Mutating a minibinder against a bacterial dehydratase

The target was a putative bacterial pterin-4-alpha-carbinolamine dehydratase.

Target sequence: MDDLPSEGTPMDDLASKKCQPCQGGVPPLEGEALRRLHTQLGNGWRIVDGHHLEKEYVFPDFREALAFVNRVGELAEAEGHHPDVYLAWGRVRLQIWTHKIDGLTESDFILAAKADRCR

Starting binder sequence: GLLGNPGNWFFEIRFLDPDDPDVDLPPEERRYYALVTLHYRDPRSGRWLREYYRVRSRNPYAFLLEIAQ

Predicted structure:
């Protein structure tokens, strides 16, 4: 049932989109646009200093964490948009922003939603 | 190897953006590399040491597993 008003937009709506190259010269997202995308993304992602998205994932061991990182790497290559990754035993932390503008764009939220599906 | 010493190491992986102005690579190659930093604890001094690698981003899994073993 695709009703208005629903419990909100499912995460896979963002994940169905394609990351677009940043043209540069545009300001980073902020204000209501940022809040709306953050709400749409949900799923435990945090915005840090208005600058990047961050989420930590927990796994049973190193091999499971590394397998996730590999799938995220393949995703990043396919999308042309890449996170920074912290990988330790059983833990992965992703940080996502658009370096060209030193801040957040819609592609960061799209990548974050797709990264969740690599889990 | 590293797998026997949980808590004494971690990787930082920065997948390169084609538009990243601070990367010493040709623009057309940047999207195909990741910069990997291995942080590990020196058992003698207790200090954290770093080793740096440039790795093809398409498939970093085998490289990281090889280093960790």
């Amino acid at each position: 049932m695709d009703d208005l008003p629903s419990e909100g937009t499912p995460m896979d709506d963002l994940a169905s989109k394609k990351c677009q190259p940043c043209q540069g010269g545009v300001p980073p997202l902020e204000g209501e646009a940022l809040r709306r995308l953050h709400t749409q993304l949900g799923n435990g992602w945090r915005i840090v200093d208005g600058h990047h998205l961050e989420k930590e994932y927990v796994f049973p061991d190193f091999r499971e964490a590394l397998a996730f990182v590999n799938r995220v790497g393949e995703l990043a290559e396919a999308e042309g948009h890449h996170p920074d990754v912290y990988l330790a035993w059983g833990r992965v932390r992703l940080q996502i922003w658009t370096h060209k503008i030193d801040g957040l764009t819609e592609s960061d939220f799209i990548l974050a939603a797709k990264a969740d599906r690599c889990r | 190897g590293l797998l026997g010493n949980p808590g004494n190491w971690f990787f930082e992986i920065r997948f390169l953006d084609p538009d990243d102005p601070d990367v010493d690579l040709p623009p057309e190659e940047r999207r195909y590399y990741a910069l990997v930093t291995l942080h590990y604890r020196d058992p003698r001094s207790g200090r954290w040491l770093r080793e740096y690698y440039r790795v093809r981003s398409r498939n970093p899994y085998a490289f990281l597993l090889e280093i960790a073993q």

Every structure and binding outcome here was predicted by computer, and none was measured.

We began with isoleucine 13 to leucine, in the binder's first strand, and the binder was predicted to bind worse. Ile13 had made a backbone hydrogen bond with the target's Val85 while its side chain rested against Val85 and Leu87. Leucine kept the bond but lost the packing. The two residues are isomers, so shape probably mattered here.

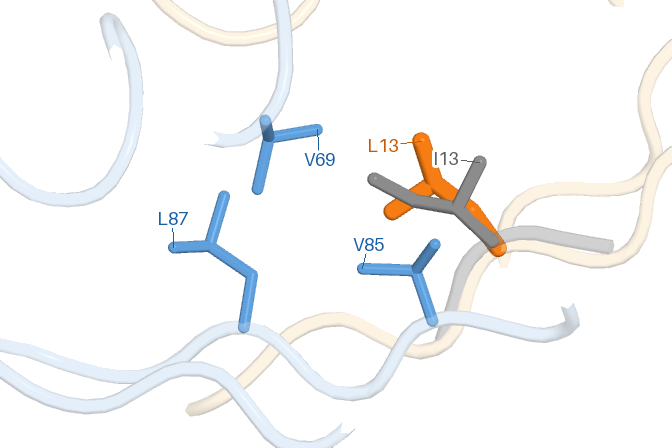
Isoleucine 13 to leucine near the target's Val69, Val85 and Leu87, with the old side chain in gray, the new in orange and target residues in blue. In every panel, a dashed line is a polar contact in that particular model; some don't hold up in repeat predictions, and the text doesn't count them.

In round two, asparagine 59 to isoleucine, in the binder's second helix, left predicted affinity about where it was. Either side chain only grazed the target's Asn70, so little was at stake in this pose. The starting design remained the parent sequence, the best so far and the basis for the next mutation.

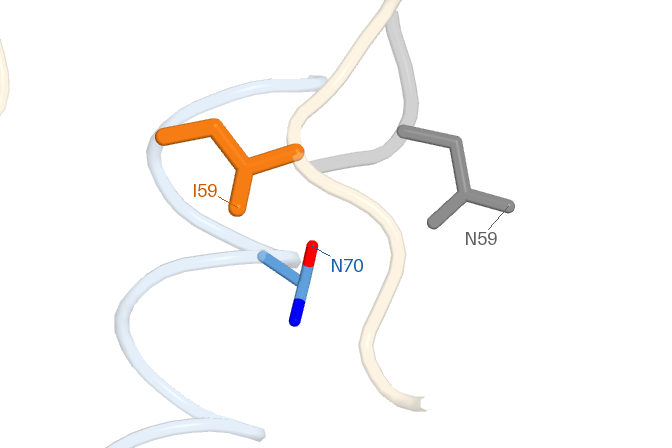
Asparagine 59 to isoleucine beside the target's Asn70.

With phenylalanine 11 to asparagine, predicted affinity was badly compromised. Phe11, on the first strand, had lain against the target's Phe62 and Leu87 and hydrogen-bonded to the Leu87 backbone. The mutant could not be placed reliably on the target. A small polar amide was presumably a poor substitute for a ring on that greasy surface.

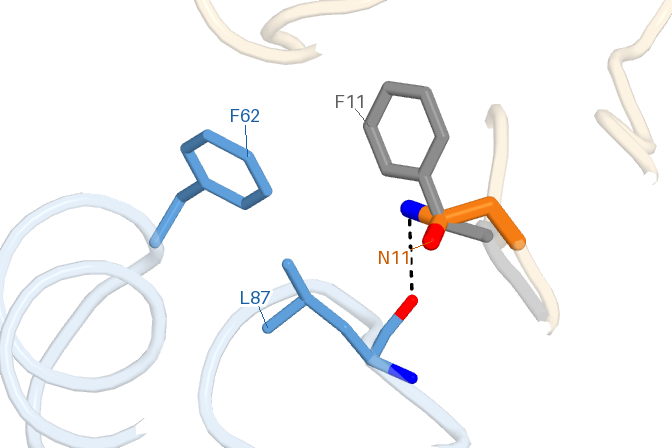
Phenylalanine 11 to asparagine, with the target's Phe62 and Leu87.

Next came phenylalanine 11 to tyrosine, and modelled affinity was lost. Tyrosine kept the same partners and the backbone bond, so the contacts did not explain the drop. Perhaps its hydroxyl was unwelcome among nonpolar neighbours.

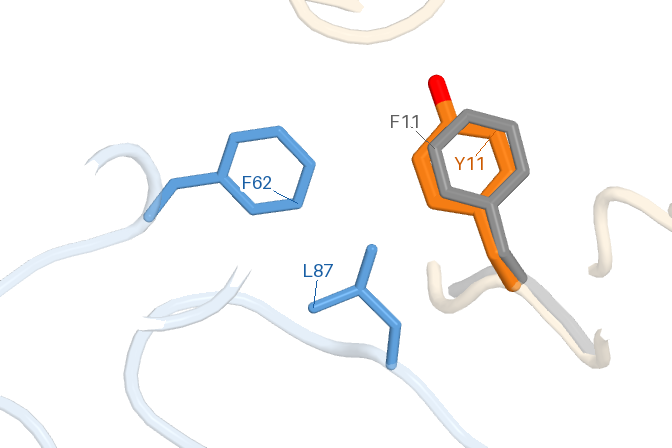
Phenylalanine 11 to tyrosine, with the target's Phe62 and Leu87.

In round five, isoleucine 13 to phenylalanine made the binder bind far worse in the prediction. Where isoleucine had sat against the target's Val85 and Leu87, there was now no trustworthy arrangement to inspect. The rigid ring may have been too bulky for the space.

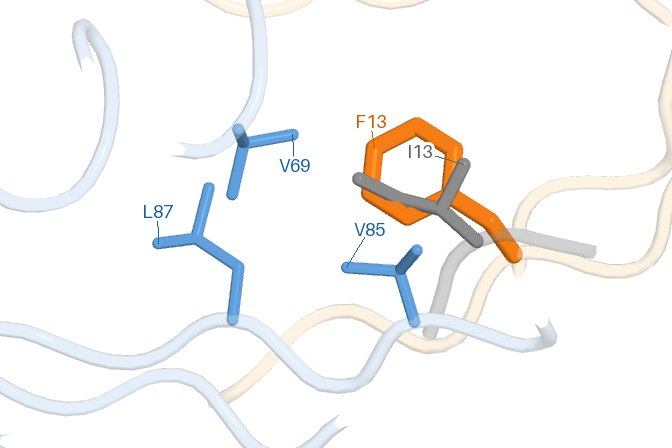
Isoleucine 13 to phenylalanine near the target's Val69, Val85 and Leu87.

Per the model, isoleucine 13 to lysine probably lowered affinity a great deal, and the binder's position became uncertain. Lysine offered a long, charged chain where a compact hydrocarbon had met the target's Val85 and Leu87, and burying a charge is usually costly.

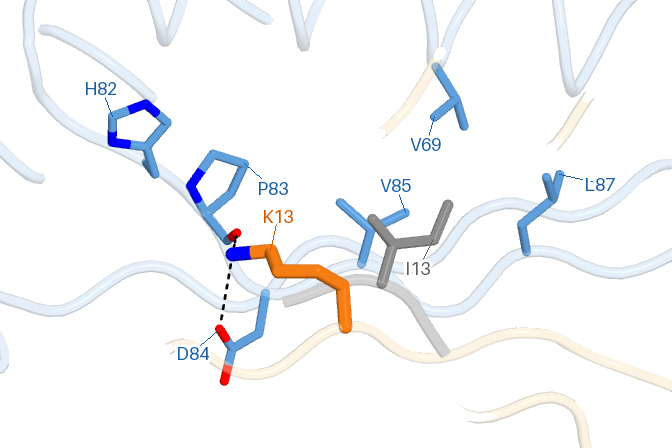
Isoleucine 13 to lysine, with the target's Val69, His82, Pro83, Asp84, Val85 and Leu87.

For phenylalanine 11 to histidine, the predicted affinity was severely weakened. No dependable complex emerged to replace the contacts with the target's Phe62 and Leu87. Histidine is aromatic, but smaller and more polar. Taken with asparagine and tyrosine, it suggested that this site preferred a wholly nonpolar ring.

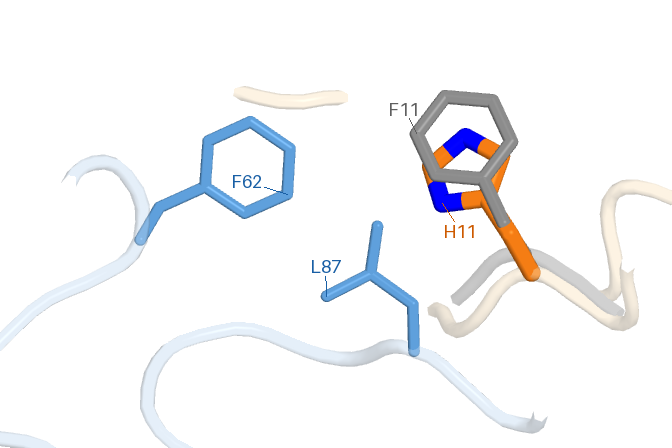
Phenylalanine 11 to histidine, with the target's Phe62 and Leu87.

As a result of isoleucine 13 to methionine, computed affinity fell. Like leucine, methionine held the backbone bond to the target's Val85 and gave up the packing with Val85 and Leu87. All the replacements here lacked isoleucine's branch next to the backbone, which suits a strand and may have put its bulk in just the right place.

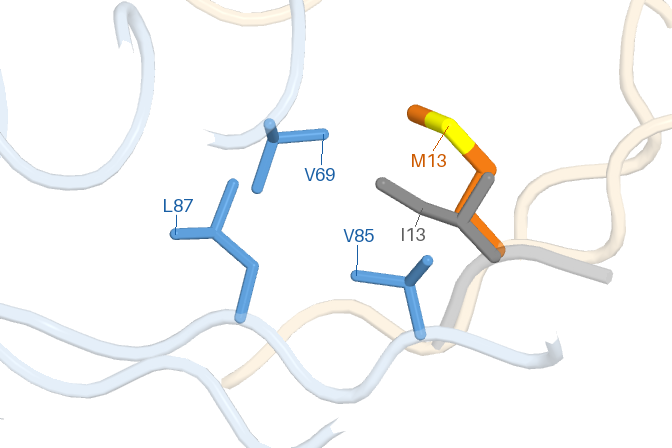
Isoleucine 13 to methionine near the target's Val69, Val85 and Leu87.

Round nine took arginine 31 to proline, in the binder's first helix, and the binder was expected to bind no differently. Neither residue had a lasting contact with the target, which may be why so drastic a change was tolerated. The parent sequence was still the starting design.

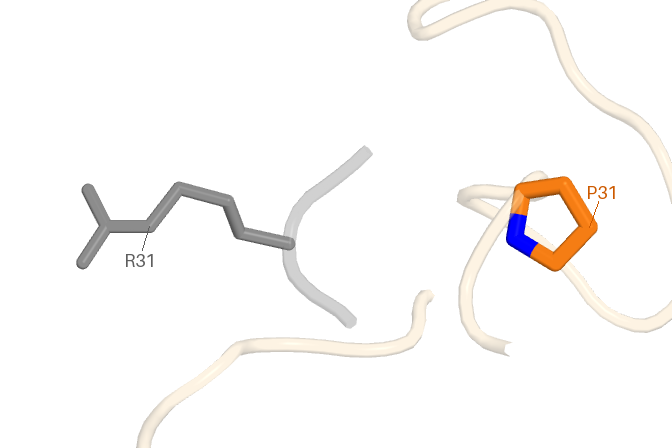
Arginine 31 to proline, with the old binder overlaid on the new pose and no target residue near enough to draw.

Next door, tyrosine 32 to histidine probably boosted affinity, according to the model. Neither ring touched the target consistently, so direct contacts did not account for the gain. A subtle shift in how the binder sat was one possibility. This mutant became the parent sequence.

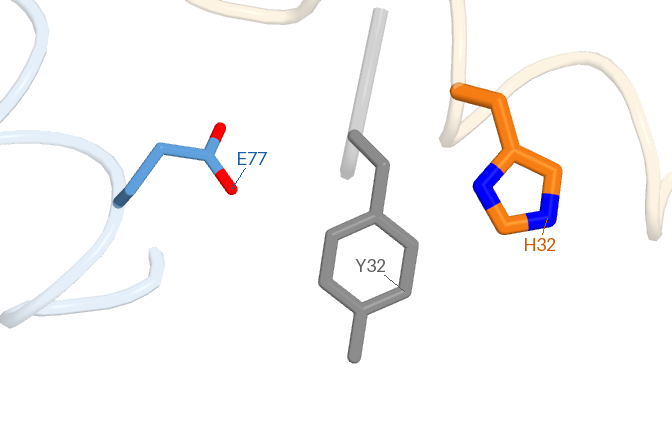
Tyrosine 32 to histidine, with the target's Glu77.

With arginine 58 to glutamate, in the second helix, predicted affinity was compromised. In the new parent sequence, Arg58 lay against the target's Glu77, formed a salt bridge with it and hydrogen-bonded to His82. Glutamate kept none of this, and its negative charge would be expected to repel Glu77. The binder's Phe15 picked up the target's Val85, and its Leu16 gained a backbone hydrogen bond to His82, but these apparently did not compensate.

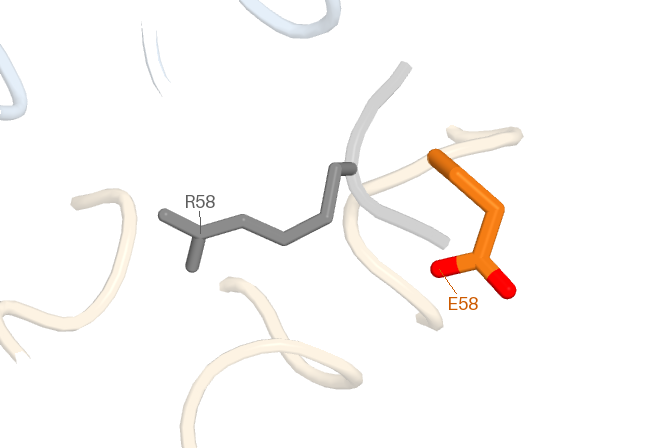
Arginine 58 to glutamate, with the old binder overlaid on the new pose and no target residue near enough to draw.

Back on the first strand, arginine 14 to alanine cost the binder predicted affinity. Both residues only brushed the target's Asp84, so the contacts gave no clear reason. Arginine may have attracted that acid from a distance, or helped to steady the strand.

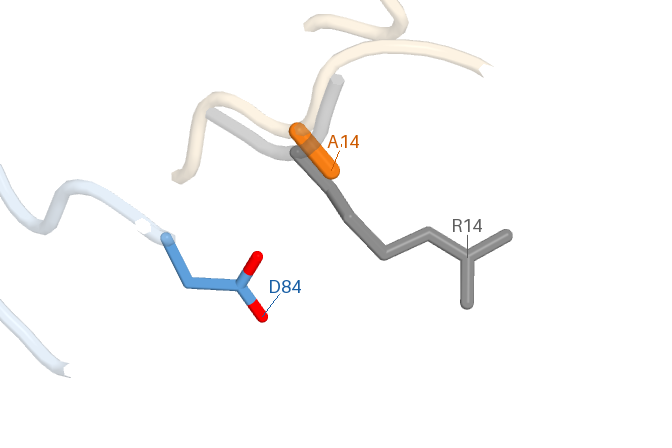
Arginine 14 to alanine beside the target's Asp84.

In round thirteen, asparagine 59 to aspartate made the modelled binder bind worse. In the His32 parent sequence, Asn59 was more engaged than before, hydrogen-bonding to the target's Asn70, backbone included, and touching Gly73. Aspartate lost all of that, plausibly because it adds a charge and cannot donate a hydrogen bond. The neutral isoleucine had been tolerated, though in the earlier pose, where this position did little.

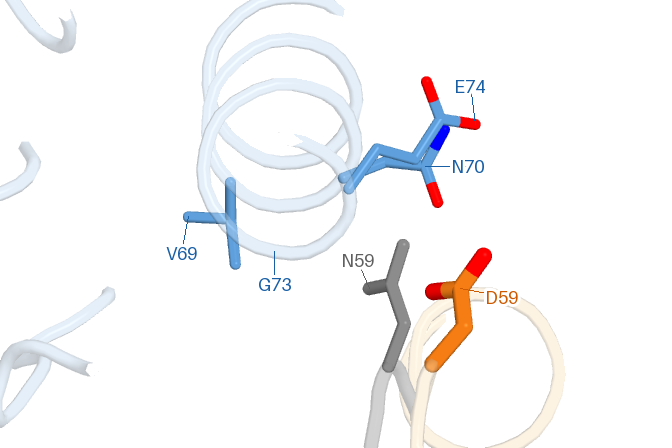
Asparagine 59 to aspartate, with the target's Val69, Asn70, Gly73 and Glu74.

The model indicated that leucine 3 to phenylalanine, in the binder's opening loop, probably lowered affinity. Both side chains leaned on the target's Phe62, leaving the loss unexplained by contacts. The larger ring may simply have fitted less comfortably.

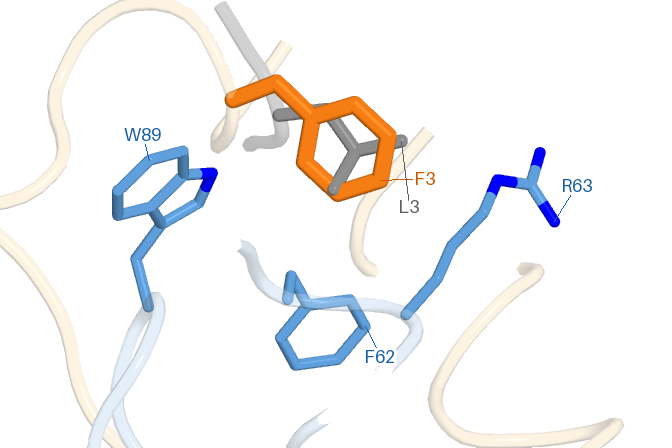
Leucine 3 to phenylalanine, with the target's Phe62, Arg63 and Trp89.

For phenylalanine 15 to tyrosine, on the first strand, predicted affinity was essentially unaltered. Either ring rested against the target's His82. This more polar setting seemed to accommodate a hydroxyl, as position 11 had not. The parent sequence kept its phenylalanine.

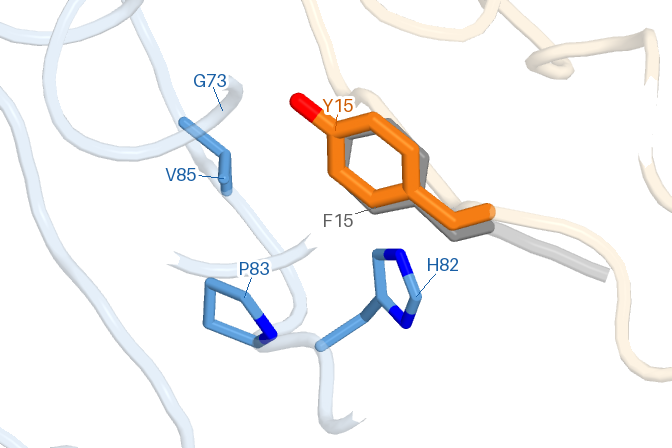
Phenylalanine 15 to tyrosine, with the target's Gly73, His82, Pro83 and Val85.

With serine 57 to threonine, in the second helix, computed affinity was neither gained nor lost. Neither residue held on to the target. A salt bridge appeared between the binder's Asp19 and the target's Lys100, but brought no clear benefit, and the mutation was not kept.

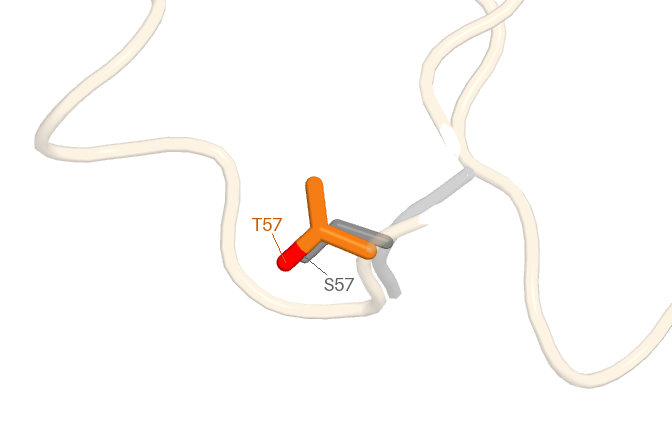
Serine 57 to threonine, with no target residue near enough to draw.

Then came proline 60 to leucine, in the same helix, and the binder was predicted to bind better. Proline had made no persistent contact, and leucine only skimmed the target's Val69 and Asn70. More happened elsewhere. The binder's Phe15 settled against the target's Pro83 and Val85, and its His32 hydrogen-bonded to Glu77, while Arg58 lost its packing and salt bridge with that glutamate. Removing a rigid proline may have let the binder reseat itself. The mutation was carried forward.

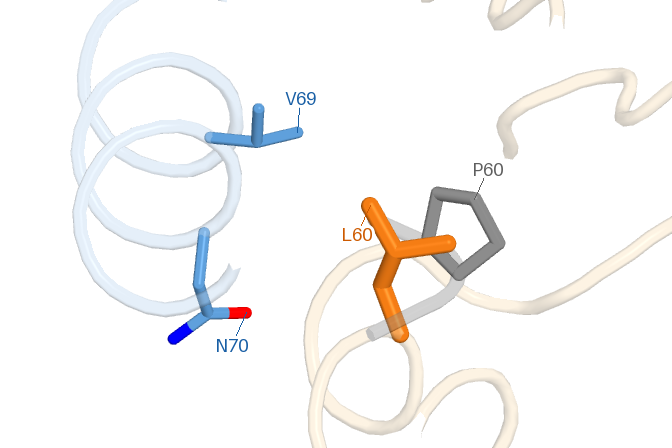
Proline 60 to leucine, with the target's Val69 and Asn70.

The best design overall therefore combined tyrosine 32 to histidine with proline 60 to leucine. It was predicted to bind far better than the starting design, with a confidently modelled interface.

Final binder sequence: GLLGNPGNWFFEIRFLDPDDPDVDLPPEERRHYALVTLHYRDPRSGRWLREYYRVRSRNLYAFLLEIAQ

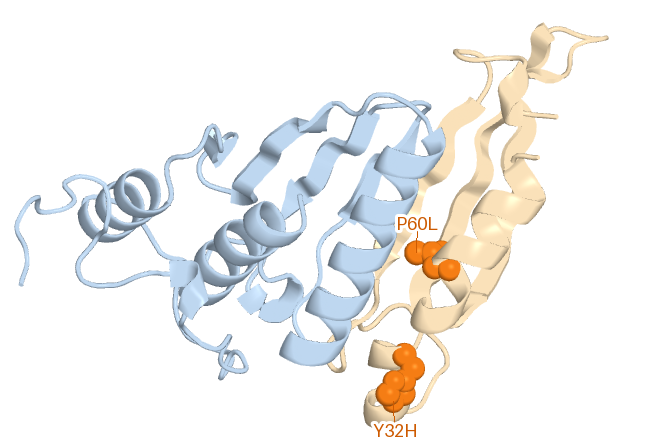
The final complex, with the target in pale blue, the binder in pale orange and the mutated side chains as orange spheres.

So what did this target want? The predictions favored a binder strand paired, backbone to backbone, with the target's Val85 and Leu87. That strand did best with phenylalanine at 11, against the target's Phe62 and Leu87, and isoleucine at 13, against Val85 and Leu87. Position 15 accepted phenylalanine or tyrosine, and arginine beat alanine at 14.

Around this core, the binder's Leu3, Pro6, Trp9 and Phe10 covered the target's Phe62, Tyr86, Ala88 and Trp89. Its Tyr61, Leu64, Leu65 and Ala68 met the target helix running from Phe62 to Asn70. Of those binder residues, only Leu3 was varied. At the polar edge, the favored design had His32 bonding to the target's Glu77 and Asp17 to His82, with leucine rather than proline at binder position 60.

The predictions argued against polar side chains at binder position 11, a changed shape or a charge at 13, phenylalanine at 3, and acids at 58 or 59. Both gains came from positions that initially had no stable contact with the target, so they also favored exploring the margins while leaving the core intact.